The target is a transcriptional regulator from Actinomycetes, and the sequence used here may be a single domain of it.

Target sequence: MAKHEERRPENISSPARSDGPTAPQLESAASTFALLSSPARLHVLWLAAQGAYDVTTLAGRAGINVATMSQHLTKLRLAGLISARKAGRHHIYTVEDPHILTLLQQIFAHIGPDGSLAPDPPRGP

The site combines a helical surface with neighbouring strands and loops. The binder, a 78-residue helical minibinder, meets it mainly through helix 2, with support from helices 1 and 3.

Starting binder sequence: NEISEELKERMREIIAVAREEGDMSPEGWDITLSTAYELMDKFGGNEEVEEVLDAAADADENGESAEPFVDKLDELIN

The predicted pose of the binder on its target:
Amino acid sequence: MAKHEERRPENISSPARSDGPTAPQLESAASTFALLSSPARLHVLWLAAQGAYDVTTLAGRAGINVATMSQHLTKLRLAGLISARKAGRHHIYTVEDPHILTLLQQIFAHIGPDGSLAPDPPRGP
Amino acid sequence: NEISEELKERMREIIAVAREEGDMSPEGWDITLSTAYELMDKFGGNEEVEEVLDAAADADENGESAEPFVDKLDELIN
């Protein structure tokens, strides 16, 4: 691609020269991945992506106590990864952001049930 | 009216987490109070527990600390 200001006849050795992420984008992404490095918190996020649930339902499905679940939900909500909606004086939690839903789908489509990477679609018998 | 043993146990867990965290963010208090209300509604609360939670929720909504109500709740269930 020729540019108005600087042109080189052939530019074939460099990686893509997009604008790249900004410093705030890098910080935000790094903070998000640090939060998700907890297997327990990643499991909670995945459960909230499956539907809209209150804290006792999420805790039961995750196999952890309600207070611990409440702490995970606080961290996930502060990071903007889940939403909370009022249902009376309770909250109902879910993942509404389609970008987060897509991220989760990609992660777990690639990692097989034994934790190995899934290289190709399974071959039939 | 007696507070059920099940609610007491779950509330003790909430109290322990709140004290471990120290000063909780407003988001943390909002979620903690929602959790406490859910436990009370599901395991059977009483007027005293509800009054403490209502006061904590009012304080949180007004930008005041809800932490003093952790002590009040602890007194009710112990």

The target's helices contribute V55, T56, V66, A67, S70, Q71, T74, R77 and L78. Its strands present K86, H90, H91 and Y93, and its loops add D54, N65 and R89.

All structures and outcomes here come from comparing computed models, and none is measured. Each round makes one or two replacements in the parent, the best binder so far.

## Round 1: E27→Y and I31→T

What happens when binder helix 2 takes both E27→Y and I31→T?

Result: Predicted binding is much weaker, and the parent stays. In the parent, E27 rests against target L78, while I31 sits among target S70, T74, R77 and Y93. The variant cannot be placed reliably. A smaller, more polar threonine may fill that space poorly, but this round cannot separate the two replacements.

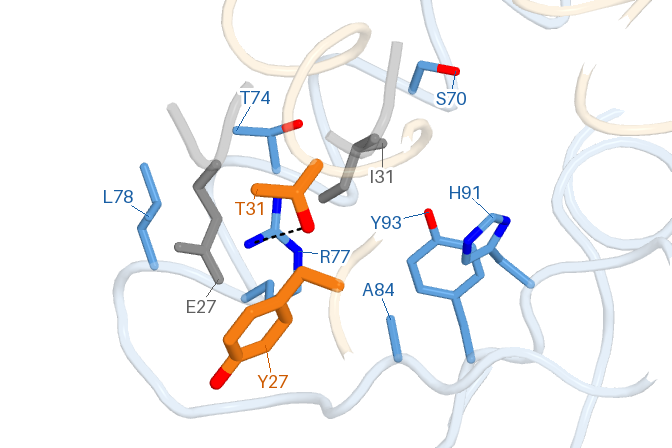
I31→T and E27→Y near target T74, R77, L78 and Y93, with old side chains gray, new ones orange and target residues blue. These views use one predicted model apiece and draw its polar contacts as dashes; only those that persist from model to model count as bonds in the text.

## Round 2: E50→H

How does the binder fare with E50→H in helix 3?

Result: It comes out far behind in the prediction and is dropped. E50 forms a salt bridge with target R89, whereas histidine finds no steady partner. Binder E61 gains a salt bridge to target K86, but binder T35 loses its hydrogen bond to target S70. A mostly neutral histidine probably cannot stand in for an acid beside arginine.

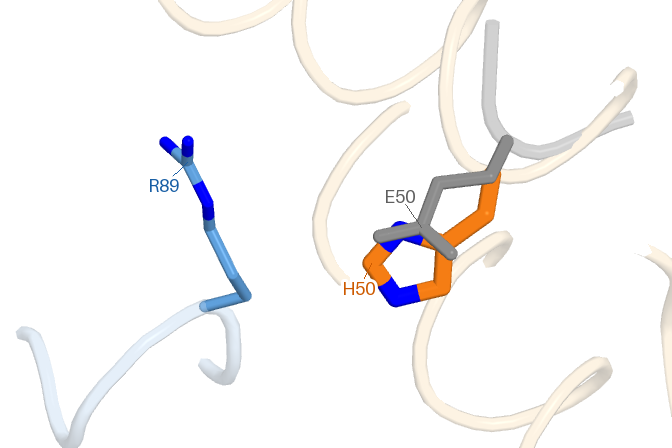
E50→H beside target R89.

## Round 3: V17→I and D41→E

What follows from V17→I in helix 1 and D41→E in helix 2, each adding a carbon?

Result: Predicted affinity falls sharply, so neither is kept. Binder V17 touches target A67 and Q71, and binder D41 forms a salt bridge with target R89 and a hydrogen bond with target H90. No dependable pose emerges for the variant. Charge is unchanged, which suggests a problem of fit at one or both positions.

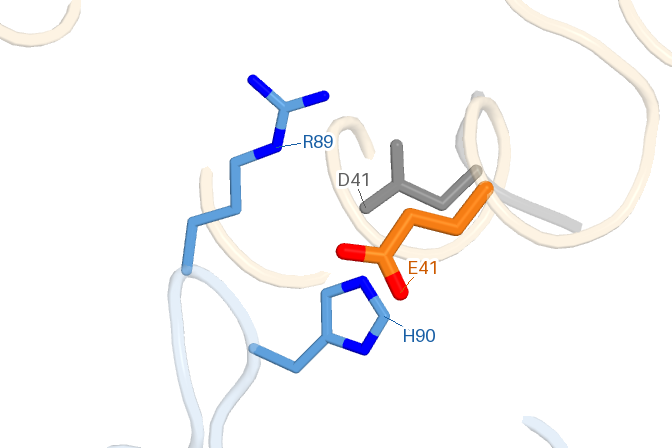
D41→E laid onto the parent's pose, with target R89 and H90.

## Round 4: E27→Y

What does E27→Y do on its own?

Result: Predicted binding is weaker, and the parent stands. Tyrosine keeps the contact with target L78, lies against target R77 and hydrogen-bonds to its backbone. However, binder I31 loses touch with that arginine, so the ring may disturb neighbouring packing. The setback is smaller than in round 1, suggesting that I31→T adds harm there.

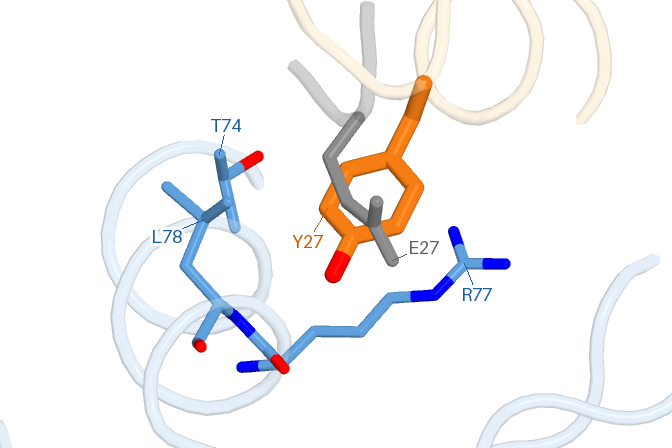
E27→Y near target T74, R77 and L78.

## Round 5: G28→K and D41→Q

How do G28→K and D41→Q, both in helix 2, affect the design?

Result: Predicted affinity decreases greatly, and both are discarded. Binder G28 only grazes target T74, so lysine adds bulk and positive charge close to the target. Glutamine removes the charge that binder D41 offers target R89. Either could be costly, and the modelled complex is too uncertain to tell.

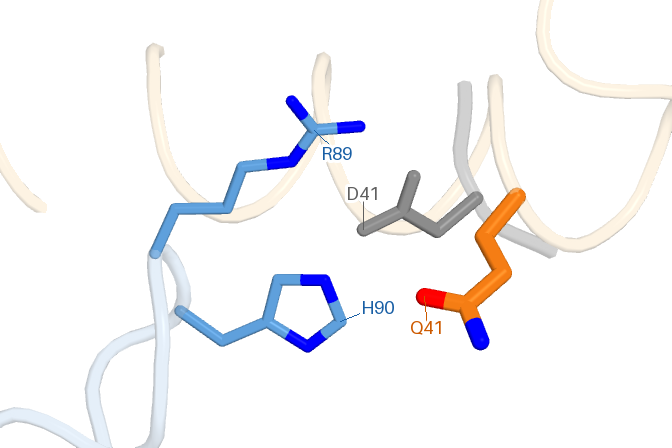
D41→Q overlaid on the parent's pose beside target R89 and H90.

## Round 6: E21→Y and D41→Y

What if two acids become aromatic, through E21→Y in helix 1 and D41→Y?

Result: The variant lands far behind the parent in the prediction. Binder E21 hydrogen-bonds to target Q71, and binder D41 engages target R89 and H90. Bulky, neutral rings seem unlikely to reproduce those interactions, though there is no trustworthy pose to inspect. Both acids stay.

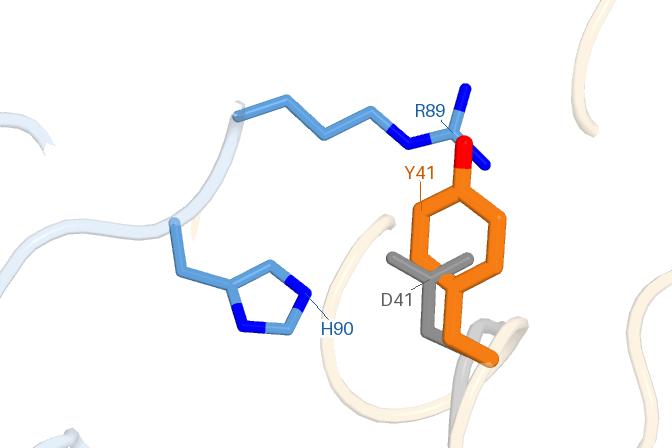
D41→Y placed on the parent's pose, next to target R89 and H90.

## Round 7: T35→Q

Midway along helix 2, what is the effect of T35→Q?

Result: Predicted binding is far weaker, so threonine remains. It nestles against target V55 and S70 and hydrogen-bonds to the serine. Glutamine can also form hydrogen bonds, but this variant has no well-defined placement. It is probably too long for a spot where the two proteins approach closely.

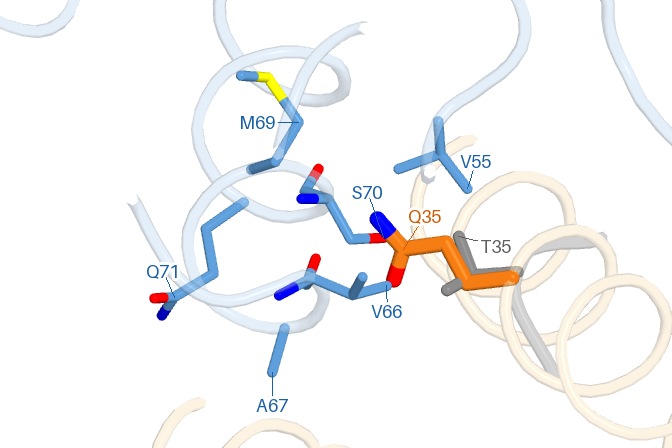
T35→Q laid onto the parent's pose among target V55, V66, A67 and S70.

## Round 8: D30→H

Where does D30→H, in helix 2, leave the binder?

Result: Predicted affinity falls steeply, and the replacement is rejected. Binder D30 makes a salt bridge with target R77 and a hydrogen bond with target H91. Histidine keeps neither and only brushes target H91. Losing these polar contacts with nothing in return plausibly explains the fall.

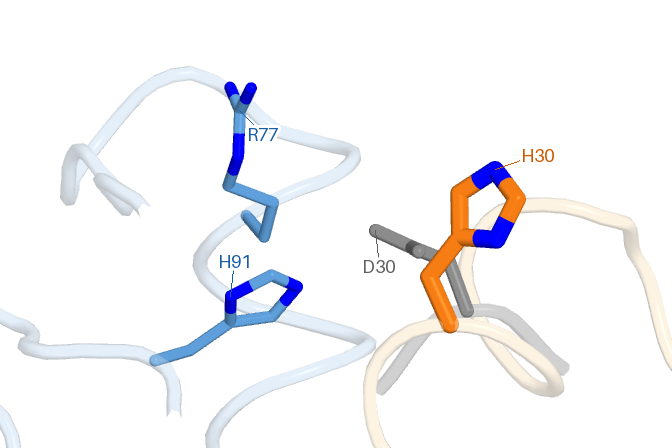
D30→H with target R77 and H91.

## Round 9: V17→L and S34→H

What comes of pairing V17→L in helix 1 with S34→H in helix 2?

Result: The pair comes out far behind in the prediction and is set aside. Binder S34 lies against target H91 and hydrogen-bonds to its backbone, an approach that may leave no room for a ring. Leucine could also fit differently at target A67 and Q71. Without a reliable pose, the cause stays open.

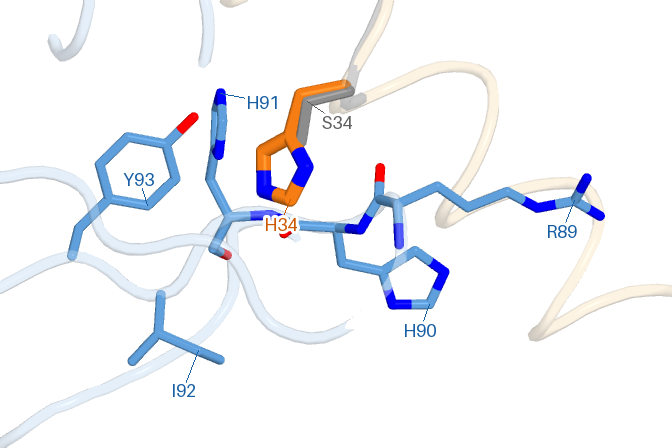
S34→H overlaid on the parent's pose along target R89 to Y93.

## Round 10: I14→T and I31→S

How does the design respond to I14→T in helix 1 together with I31→S?

Result: Predicted binding is much weaker, and both isoleucines are retained. Binder I14 covers target A67, and binder I31 fills the space by target T74 and Y93. The variant finds no convincing position. Small hydroxyl side chains presumably bury less nonpolar surface, though the share of each is unknown.

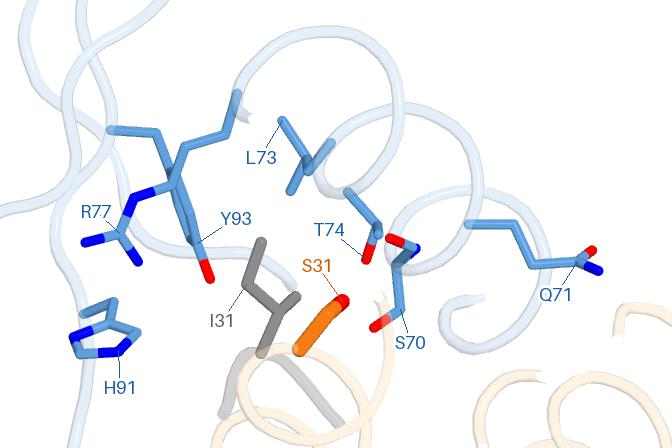
I31→S placed on the parent's pose near target S70, T74, R77 and Y93.

## Round 11: R10→E and D30→S

What happens with R10→E in helix 1 and D30→S in helix 2?

Result: Predicted affinity rises, and this variant becomes the parent. Serine gives up the salt bridge to target R77 but, unlike histidine in round 8, keeps the hydrogen bond to target H91. Binder R10 has no steady contact, and E10 only skims target V66. The charge reversal may suit a site rich in basic residues, but the contacts do not clearly explain the gain, and neither replacement is tested alone.

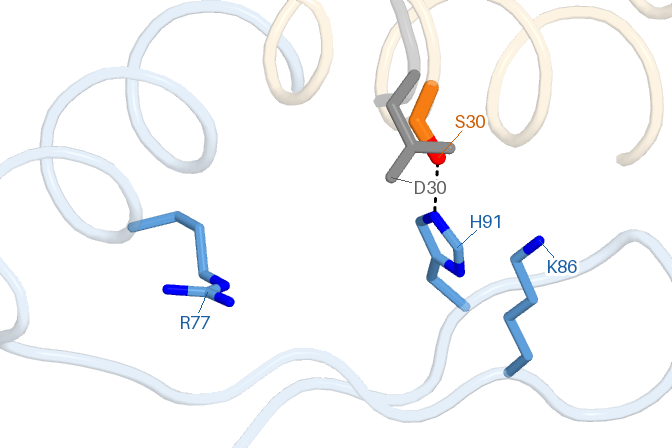
D30→S near target R77, K86 and H91.

## Round 12: S25→N and S34→A

How does this parent take S25→N, in the loop before helix 2, along with S34→A?

Result: Predicted affinity decreases sharply, so both serines stay. Binder S25 scarcely reaches target L78, whereas binder S34 now hydrogen-bonds to the backbone of target R89 and H91. Alanine lacks a hydroxyl, making it the likelier cause, although the replacements come together and the variant's pose is uncertain.

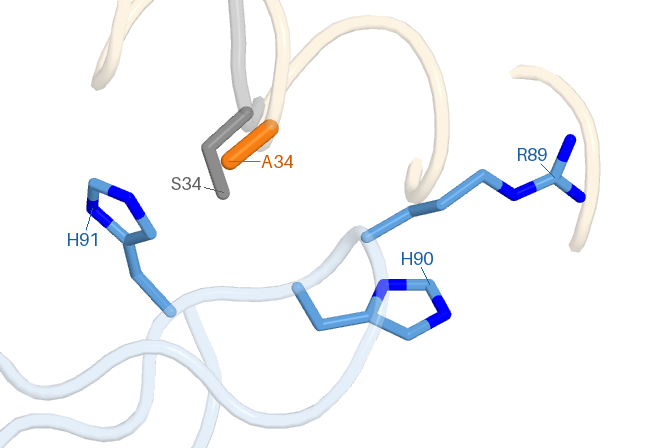
S34→A beside target R89, H90 and H91.

## Round 13: G28→E and D74→E

What do G28→E in helix 2 and D74→E in helix 4 bring?

Result: Predicted binding is stronger, and both pass into the parent. Where glycine hardly meets target T74, glutamate lies against target T74 and L78. Binder E61 also gains a salt bridge to target K86. Binder position 74 has no steady contact before or after, so added packing at 28, perhaps with a steadier helix, is the more plausible explanation, though it is not isolated.

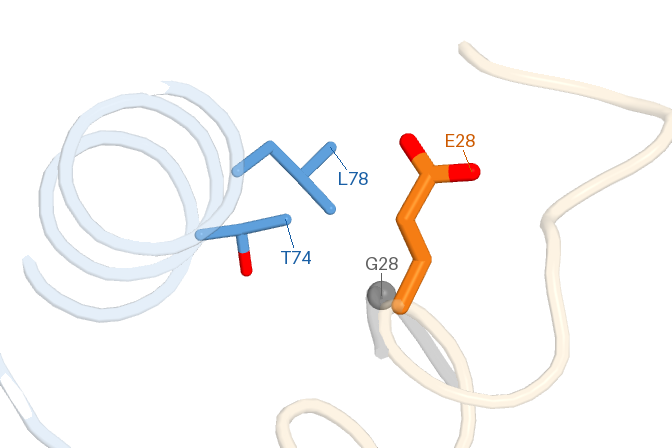
G28→E with target T74 and L78.

## Round 14: Y37→E

What is the effect of trading a ring for an acid with Y37→E in helix 2?

Result: The design falls far behind in the prediction, and tyrosine is kept. Both side chains rest against target R89, and glutamate even adds a salt bridge. Elsewhere, binder E10 gains hydrogen bonds to the backbone of target V66 and A67, while binder E28 and I31 lose contact with target T74. The binder may shift, and another acid may add little where its D41 and E50 already pair with that arginine.

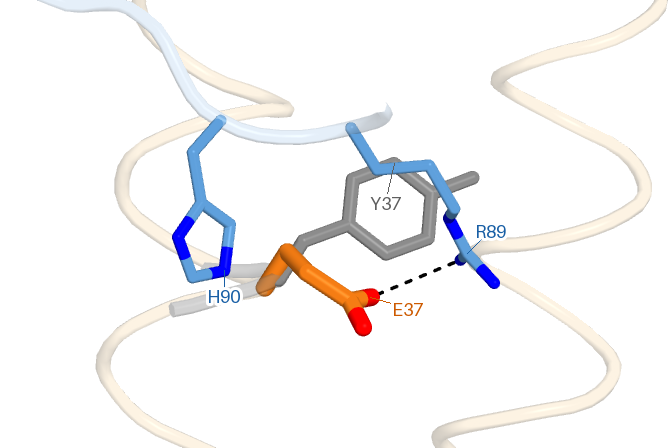
Y37→E next to target R89 and H90.

## Round 15: I31→V and E75→A

How does I31→V fare alongside E75→A in helix 4?

Result: Predicted affinity decreases, leaving the parent unchanged. Valine still touches target T74 and R77 but, unlike isoleucine, does not reach target H91 and Y93. Salt bridges from binder E27 to target R77 and from binder E61 to target K86 also disappear. Binder position 75 makes no steady contact either way, which points to the shorter side chain at 31 as the likelier cause.

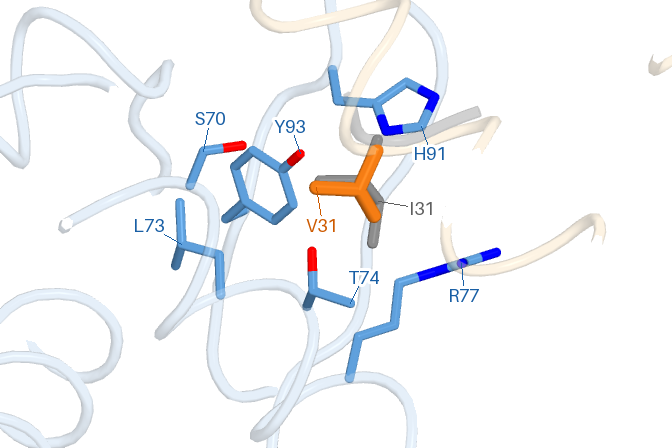
I31→V among target T74, R77, H91 and Y93.

## Round 16: V17→S and S30→L

What if V17→S makes one position polar while S30→L makes another nonpolar?

Result: Predicted binding is far weaker, and neither is carried forward. Valine's packing against target Q71 dwindles to a glancing touch with serine. Leucine loses the hydrogen bond to target H91 and finds no lasting contact, and binder E27 loses its salt bridge to target R77. Both replacements may contribute.

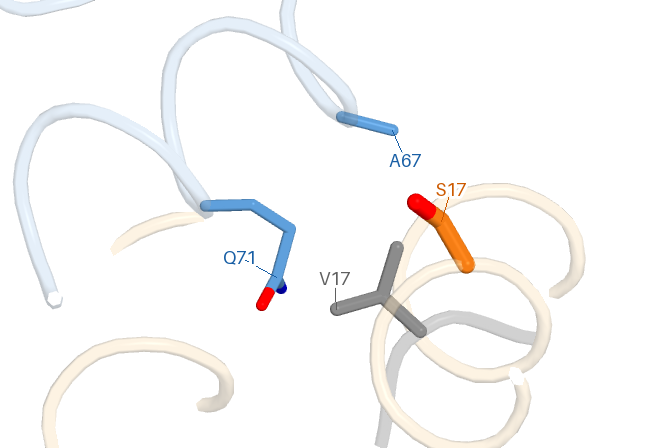
V17→S near target A67 and Q71.

## Round 17: V17→I and D41→S

What happens when V17→I is combined with D41→S?

Result: Predicted affinity falls a long way, and the parent holds. Serine has neither the charge nor the reach that binder D41 uses at target R89 and H90, and no reliable complex emerges. Every variant lacking D41 fares badly, but each carries a second replacement, so the aspartate's importance remains an inference.

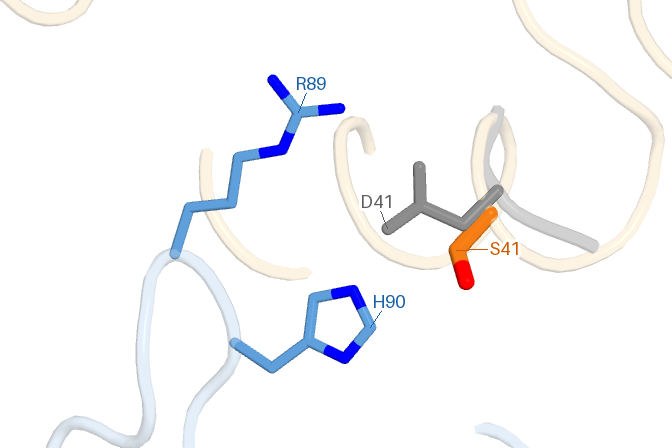
D41→S laid onto the parent's pose by target R89 and H90.

## Round 18: I31→L

What does I31→L do, keeping the side chain's size while moving its branch?

Result: It comes out ahead in the prediction and is adopted. Like isoleucine, leucine contacts target T74, R77, H91 and Y93. Binder S34 gains a hydrogen bond to target H91 as binder S30 loses its own. The contacts alone do not explain the gain, but leucine may fit more comfortably, and it generally favors helices.

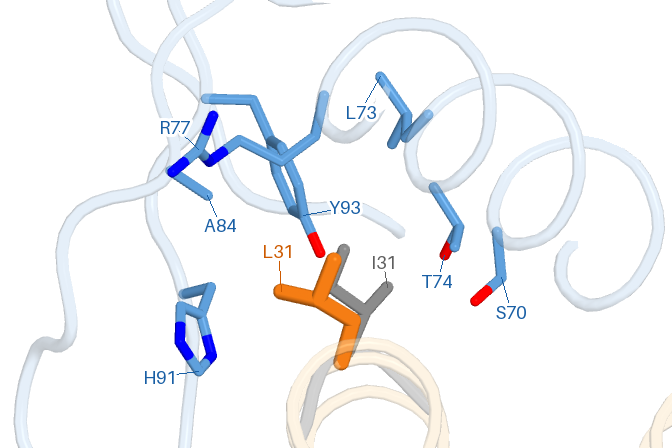
I31→L among target T74, R77, H91 and Y93.

## The resulting design

The best design is that of round 18, carrying R10→E, G28→E, D30→S, I31→L and D74→E. Its predicted binding is much stronger than the starting binder's, and its interface is modelled with confidence.

Final binder sequence: NEISEELKEEMREIIAVAREEGDMSPEEWSLTLSTAYELMDKFGGNEEVEEVLDAAADADENGESAEPFVDKLEELIN

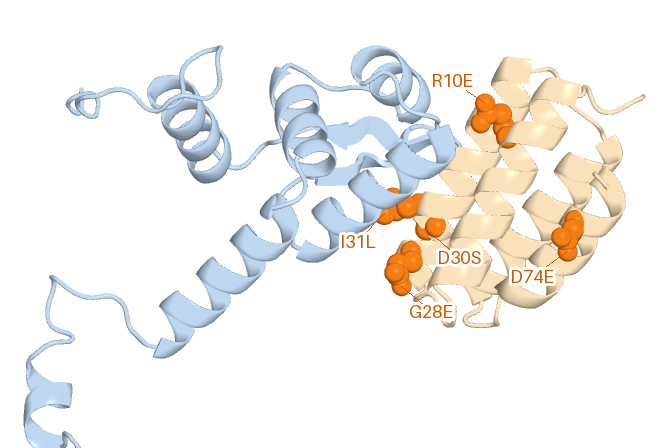
The whole final complex, with the target pale blue, the binder pale orange and side chains that differ from the start as orange spheres.

## What this target wants

The predictions favor an interface carried by binder helix 2. Position 31 suits a nonpolar side chain that spans target T74, R77, H91 and Y93, with leucine the best of those tried. Nearby, binder glutamates at 27 and 28 cover target L78, and E27 pairs with target R77. Small hydroxyl side chains are favored at binder positions 30 and 34, near target H91, and at 35, against target S70. Binder E38 hydrogen-bonds to the backbone of target V55 and T56, though it is never varied.

Around target R89, the predictions favor the binder's aromatic Y37 together with the acids D41 and E50. On helix 1, they favor keeping nonpolar I14 and V17 and polar E21 facing target A67 and Q71. The evidence for helix 1 and for binder E28, S30, S34 and D41 comes from paired replacements and is less certain.

The predictions disfavor tyrosine at binder position 27, bulk at 30, 34 or 35, smaller or polar side chains at 31, and removal of the acids facing target R89. They also disfavor trading the ring at 37 for an acid, even though that adds a salt bridge.